Researcher: The target is an anti-sigma factor antagonist from Acetobacteraceae, with this sequence: MDLAFETLPSGALCIALTGRLDITGASAVELRFTALAAGHKAVVVDMDGVEFMASMGLRLLVMAARAANSKGGRLVLWRPRPVVADVITTSGLDALLPMVTELSEAESRVQA

The binder is a nanobody, numbered sequentially along its chain, and it starts as: EVQLVESGGGLVQAGGSLRLSCVASGITIKNDAMAWYRQPPGNERDWVATILGDVTAYADSVKGRFTVSRDNAKNTLYLQMNSLEPEDTATYYCWDWDRRIWGQGTLVTVSS

Computed backbone of the complex, before any changes:
Amino acid sequence: MDLAFETLPSGALCIALTGRLDITGASAVELRFTALAAGHKAVVVDMDGVEFMASMGLRLLVMAARAANSKGGRLVLWRPRPVVADVITTSGLDALLPMVTELSEAESRVQA
Amino acid sequence: EVQLVESGGGLVQAGGSLRLSCVASGITIKNDAMAWYRQPPGNERDWVATILGDVTAYADSVKGRFTVSRDNAKNTLYLQMNSLEPEDTATYYCWDWDRRIWGQGTLVTVSS
């Protein structure tokens, strides 16, 4: 699991995750992901590179989203693959983890 | 052998309460995303509740009436169901997201 980030022209932080969000993968990026998400009000998580997600990965995303919301910020998932999106939807956590397919929509959601 | 076994279902009058249990054997569930689903007669399985660490989520139809919990020492998932309505009549299943296993189900019948 690799983590990269950049500031988008809108000022939102884009965090790109690549690999598997299992116990090992989530643990590998937890400190960096948490620090980046906590340091910004508008966070877009690019999920295109995430092949698989288990409970620990889901927890990482949910905890970051809850932390952002409690501080008046926003976190949105951009382009999760169908297998990952299905886990979020069928677990009932899509209200906490909004998912979009277009970057422009992601930027609009986090700036609201 | 790995299995989830639900119990606690039965016949109850509207307004009543039941507590369902799901005992896991052959696996430890404390770090897994666990869920309750229900299948009303002649219908598809519907999501009811999810527990992931200290995070819980509920379907709108059961919010305020149902509570999901877990006892890690007993390796057991619970669903406390209060203010039951006839629409809650279904077979209730527990689900482990990481292991992709269902229990056999327990029938809840709510009479008017």

How does it sit?

Modeller: Every structure and outcome here is computed, and none is measured. The nanobody covers two helical stretches of the target and their neighbouring loops. Target S55 hydrogen-bonds to the backbone of A33 in CDR1, and both its side chain and its backbone bond to D98 in CDR3. In CDR2, L52 lies against target L58 and R59, and V55 against target V62 and R66.

On the other stretch, framework Y37 and CDR2's T50 hydrogen-bond to the backbones of target T90 and S91, respectively. Framework W47 covers target S91 and G92, while CDR3's W97 rests on target T90 and S91. Each round is compared with the parent, the best design so far.

Researcher: What happens with A33->Y in CDR1 and R100->M in CDR3 together?

Modeller: The predicted effect is strongly negative. Binder A33 bonds to target S55 through its backbone, and R100 only grazes target F52 and V87. The variant has no reliable placement, so its contacts are unknown. Tyrosine may be too bulky, but either edit could be responsible.

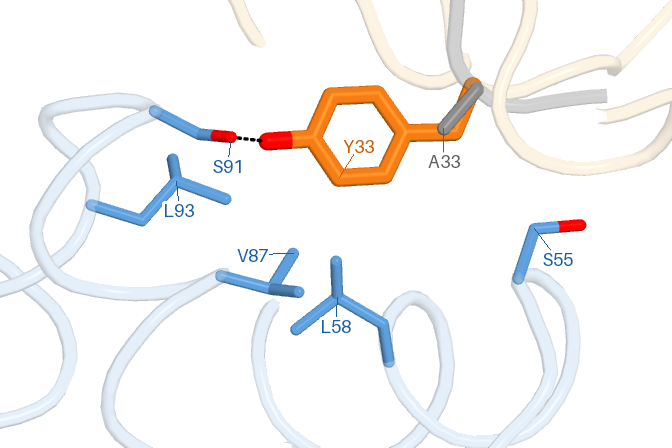
A33->Y near target S55, L58 and S91, with the old side chain gray, the new one orange and target residues blue. Here and below, any dashes link polar atoms that lie close in one sampled model; the text goes by what most predictions agree on, which may be fewer bonds.

Researcher: And V55->D, in CDR2?

Modeller: This has a large negative predicted effect, and the complex becomes uncertain. The binder's valine touches target V62 and R66. Aspartate might seem a good partner for arginine, but putting a charge against V62 probably costs more than that pairing could return.

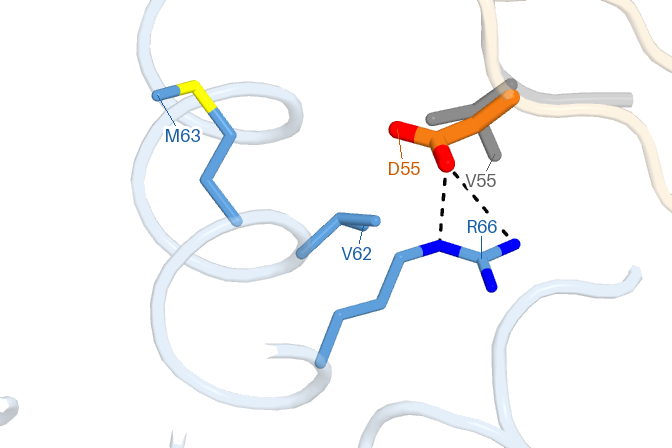
V55->D beside target V62, M63 and R66.

Researcher: What about A33->I with L52->K, across CDR1 and CDR2?

Modeller: The pair is sharply negative in the prediction, with no dependable pose. Lysine replaces a leucine lying on target L58 and R59, so it could both spoil nonpolar packing and repel the arginine. Isoleucine adds a branch beside the backbone bond to target S55. Their effects can't be separated.

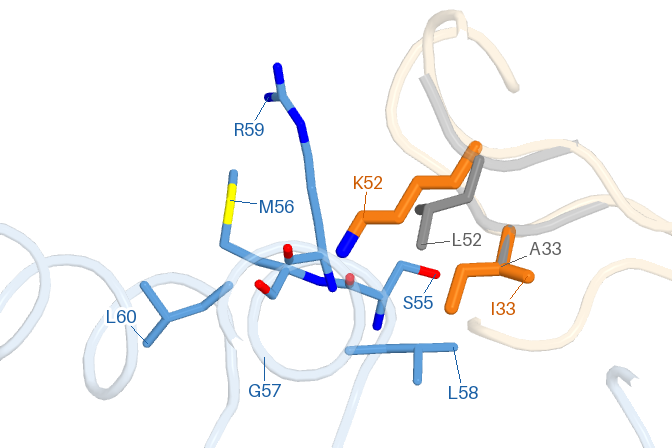
L52->K and A33->I, laid onto the earlier design's pose, near target S55, L58 and R59.

Researcher: How does D98->S in CDR3 fare?

Modeller: Its predicted effect is heavily negative. The aspartate nestles against target S55, bonding to its side chain and backbone, whereas the serine variant finds no clear position. A shorter, neutral side chain probably can't reproduce what the carboxylate does.

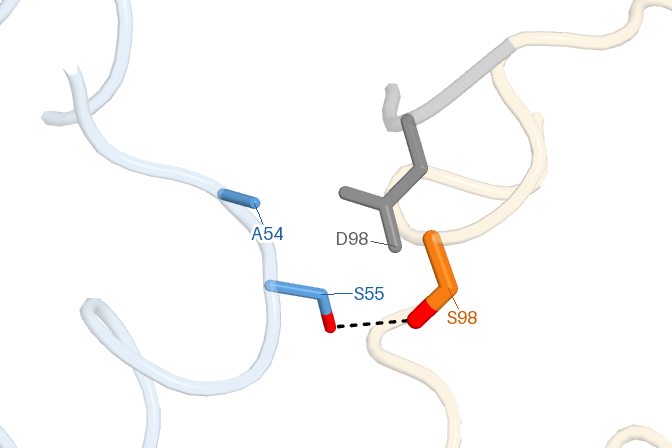
D98->S next to target A54 and S55.

Researcher: What does A57->V do in CDR2?

Modeller: The predicted effect is positive, and this design becomes the parent. Alanine hardly reaches target G92 and L93, while valine sits against L93. Binder L52 also gains contact with target V62. The added carbons seem to fill a small space beside a hydrophobic part of the loop.

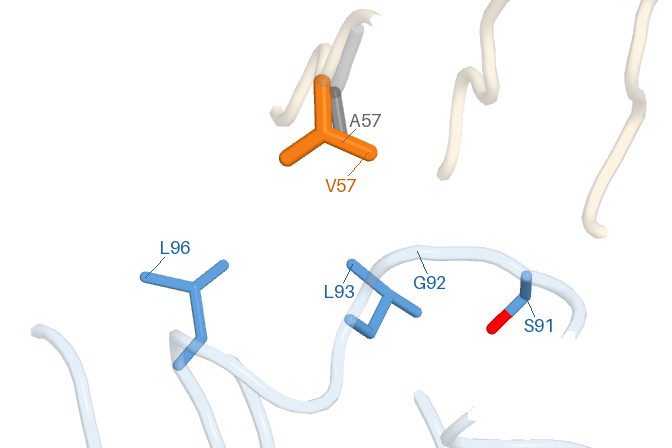
A57->V by target S91, G92, L93 and L96.

Researcher: And W97->L in CDR3?

Modeller: The prediction is essentially neutral, so the parent stays. Tryptophan touches target V87, T90 and S91, and leucine retains only V87. Binder L52 also leaves target V62, and D98 leaves target A54. The large ring appears dispensable, though the contacts don't explain why these losses cost so little.

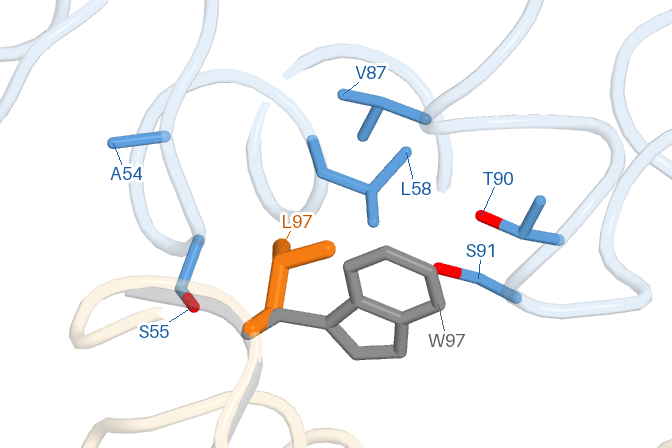
W97->L among target A54, V87, T90 and S91.

Researcher: What comes of L52->I in CDR2?

Modeller: A large negative predicted effect, with no trustworthy pose. The parent's leucine fits against target L58, R59 and V62. Isoleucine has the same size and hydrophobicity but branches closer to the backbone, which suggests that this spot on the helix selects for shape.

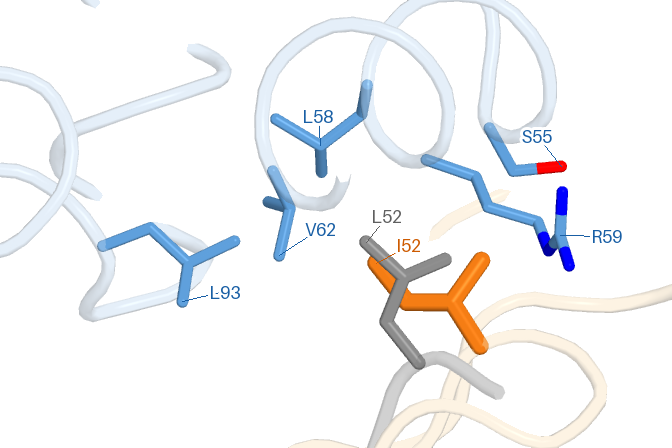
L52->I facing target L58, R59 and V62.

Researcher: And L52->N at the same position?

Modeller: The predicted effect is strongly negative here too, and the placement is unresolved. Asparagine branches where leucine does, but offers a polar amide to target L58 and V62. Taken with isoleucine, this implies that both shape and nonpolar character matter.

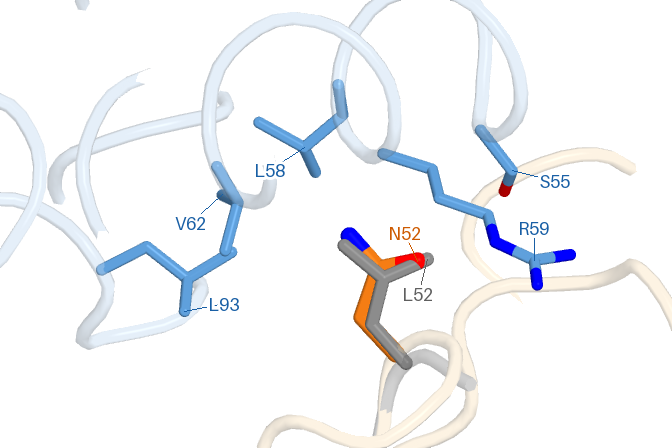
L52->N, laid onto the earlier design's pose, near target L58, R59 and V62.

Researcher: How about V57->F in CDR2?

Modeller: It is markedly negative in the prediction. Valine rests on target L93, but with phenylalanine the nanobody has no convincing position. Since valine improves on alanine, the likely reading is that there is room for a small hydrophobic group and too little for this ring.

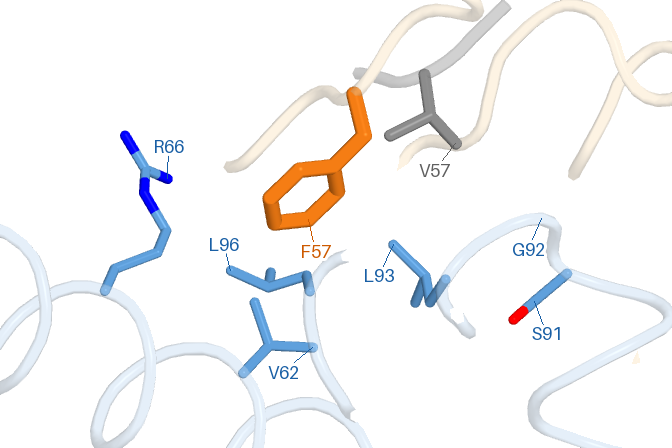
V57->F near target V62, G92, L93 and L96.

Researcher: What follows from D54->E and V55->W, neighbours in CDR2?

Modeller: Together they have a large negative predicted effect and leave the pose in doubt. In the parent, D54 just brushes target R66, and V55 lies on target V62 and R66. Glutamate keeps the charge with a longer reach, while tryptophan adds considerable bulk. Crowding is plausible, but neither edit is isolated.

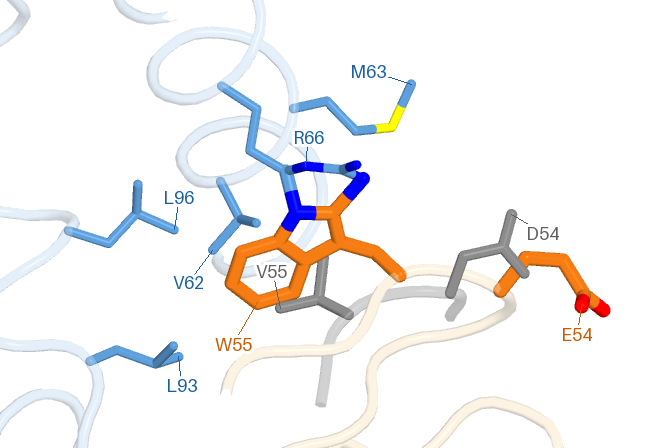
V55->W and D54->E beside target V62, M63 and R66.

Researcher: And L52->N with V57->D, also both in CDR2?

Modeller: Strongly negative, by the prediction, with no settled complex. Polar groups replace both the leucine on target L58, R59 and V62 and the valine on target L93. Because L52->N is so damaging alone, this says little about the aspartate.

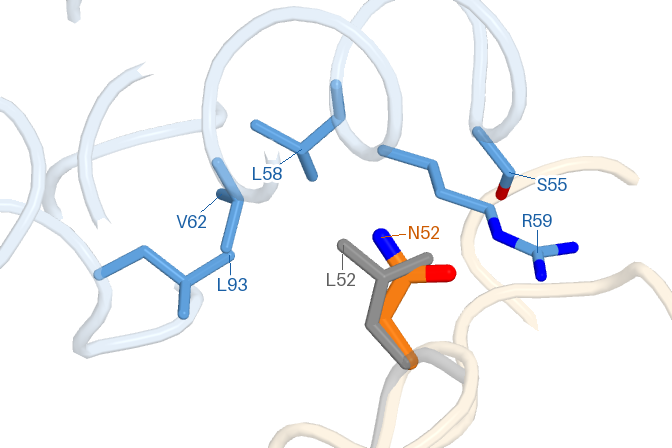
L52->N, laid onto the earlier design's pose, with target S55, L58, R59, V62 and L93.

Researcher: What does A33->L do in CDR1?

Modeller: Its predicted effect is positive, making it the new parent, with V57 retained. Leucine keeps the backbone bond to target S55 and adds contact with target S91, so it plausibly helps by spanning the two helices. Elsewhere, binder N31 gains target M56, V57 gains target G92, and L52 loses target V62. Binder W97 trades target T90 and S91 for A54.

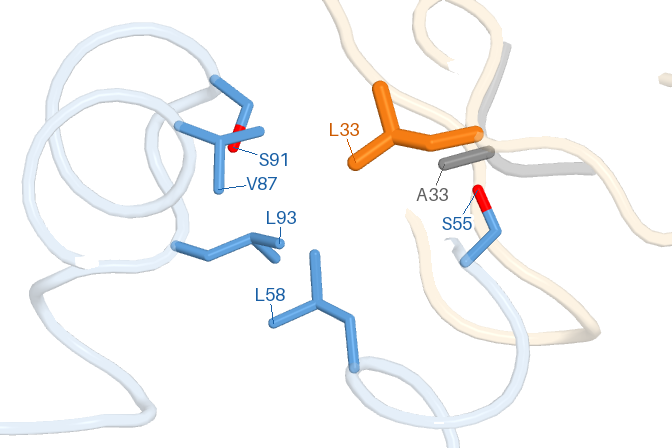
A33->L among target S55, L58, V87, S91 and L93.

Researcher: And N31->D, nearby in CDR1?

Modeller: The predicted effect is about neutral, and the edit isn't kept. Aspartate holds the contact with target M56 and adds a salt bridge to target R59, while binder V57 picks up target L96. The charge pair may only repay the cost of shedding water, but the contacts don't settle that.

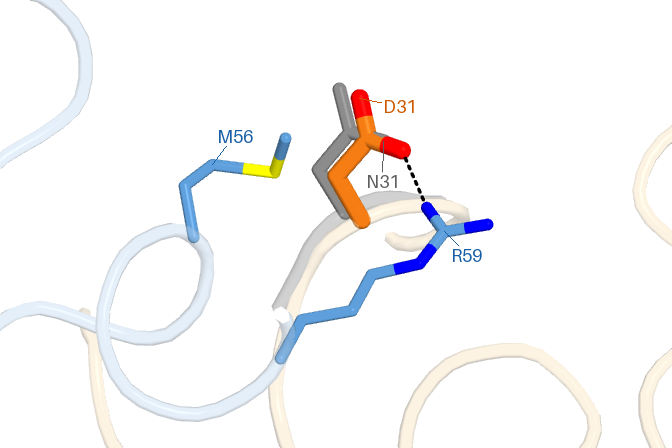
N31->D beside target M56 and R59.

Researcher: How does L33->R in CDR1 turn out?

Modeller: The prediction shows a large negative effect, and no pose can be relied on. Leucine lies against target S91 with its backbone bonded to target S55. Arginine probably forces a long, charged side chain into a partly hydrophobic space with no acidic partner.

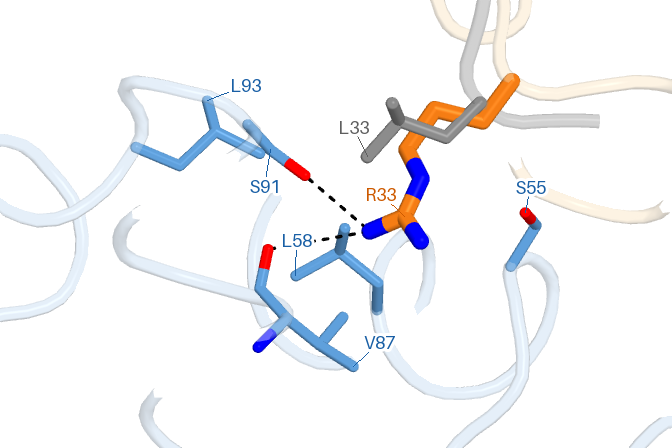
L33->R near target S55, L58, S91 and L93.

Researcher: What about D54->S in CDR2?

Modeller: The predicted effect is negative, though not drastic. In this parent, D54 forms a salt bridge with target R66, and serine makes only glancing contact with it. Losing the charge pair is the likely cost, so this bridge appears more useful than the one from binder position 31.

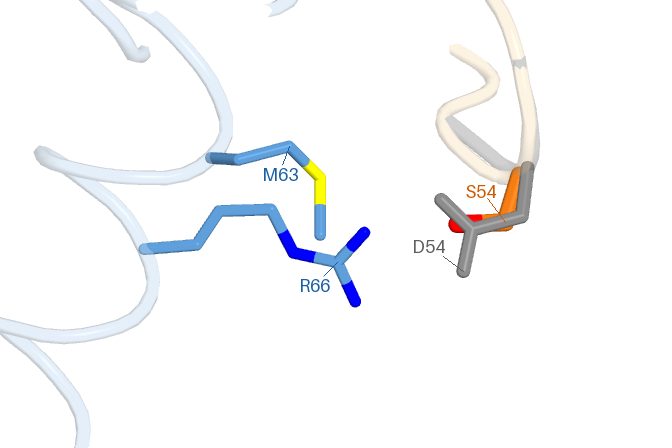
D54->S next to target M63 and R66.

Researcher: And W97->L together with R99->A, both in CDR3?

Modeller: The predicted effect is positive, and both edits pass into the parent. Leucine keeps tryptophan's contacts with target A54 and V87 but drops S55. Position 99 has no consistent target contact as either residue. Binder R100, however, now lies against target F52 and hydrogen-bonds to the backbone of target M53. Meanwhile, binder N31, T50 and V57 lose their packing against target M56, S91 and G92, respectively.

Smaller side chains may let CDR3 settle differently. W97->L alone is neutral, but in an earlier parent, so neither edit can take the credit.

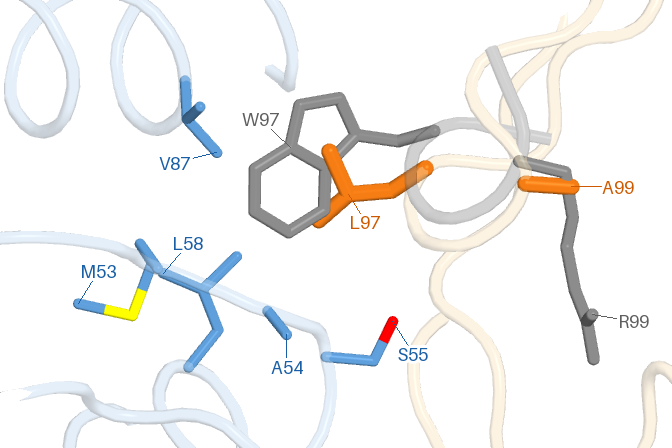
W97->L and R99->A, with target M53, A54, S55, L58 and V87.

Researcher: What does L97->F do in CDR3?

Modeller: There is little predicted change, so leucine stays. Phenylalanine adds target M53 and L58 to the contacts with A54 and V87, and binder T50 regains its packing against target S91. But binder R100 loses both target F52 and the bond to M53. The gains and losses may simply cancel.

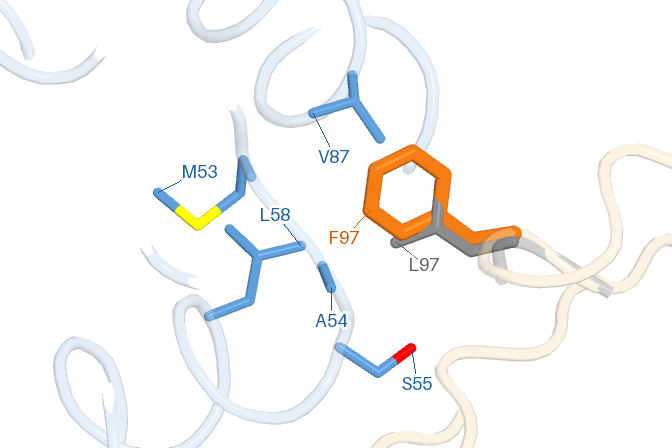
L97->F among target M53, A54, L58 and V87.

Researcher: Which design is best overall?

Modeller: The one carrying A33->L, A57->V, W97->L and R99->A. Its predicted gain over the start is large, and its interface is modelled with confidence. Its sequence is: EVQLVESGGGLVQAGGSLRLSCVASGITIKNDLMAWYRQPPGNERDWVATILGDVTVYADSVKGRFTVSRDNAKNTLYLQMNSLEPEDTATYYCWDLDARIWGQGTLVTVSS

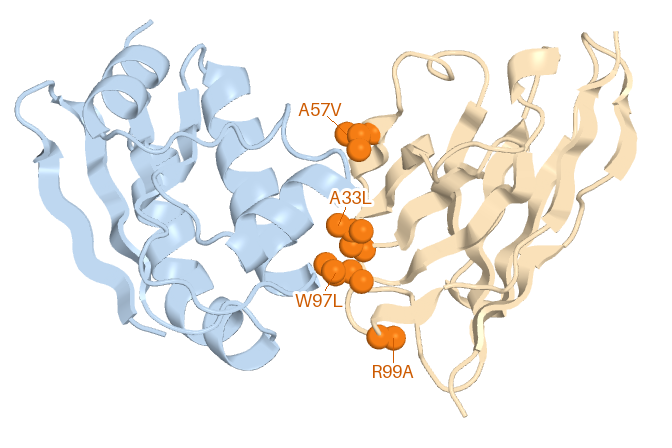
The whole final complex, with the target pale blue, the binder pale orange and the side chains that differ from the start as orange spheres.

Researcher: So what does this target want from a binder?

Modeller: The predictions favor precise polar contacts among medium-sized hydrophobic side chains. Target S55 is best served by aspartate at binder 98 and the backbone of 33, where leucine also reaches target S91. Binder 52 wants leucine against target L58 and R59. Near target R66, the predictions favor aspartate at 54 and valine at 55. Valine is also preferred at 57, although its contact with target L93 isn't a steady feature of the final model.

Binder 97 accepts leucine, phenylalanine or tryptophan near target V87. The best design pairs L97 with A99, and its R100 reaches target F52 and M53. Binder Y37, W47 and T50 hold the target's T90 to G92 stretch, but no round tests them.

The predictions argue against arginine at binder 33, isoleucine or asparagine at 52, aspartate at 55, phenylalanine at 57, and serine in place of D54 or D98. An extra contact or salt bridge is not enough in itself to improve predicted binding.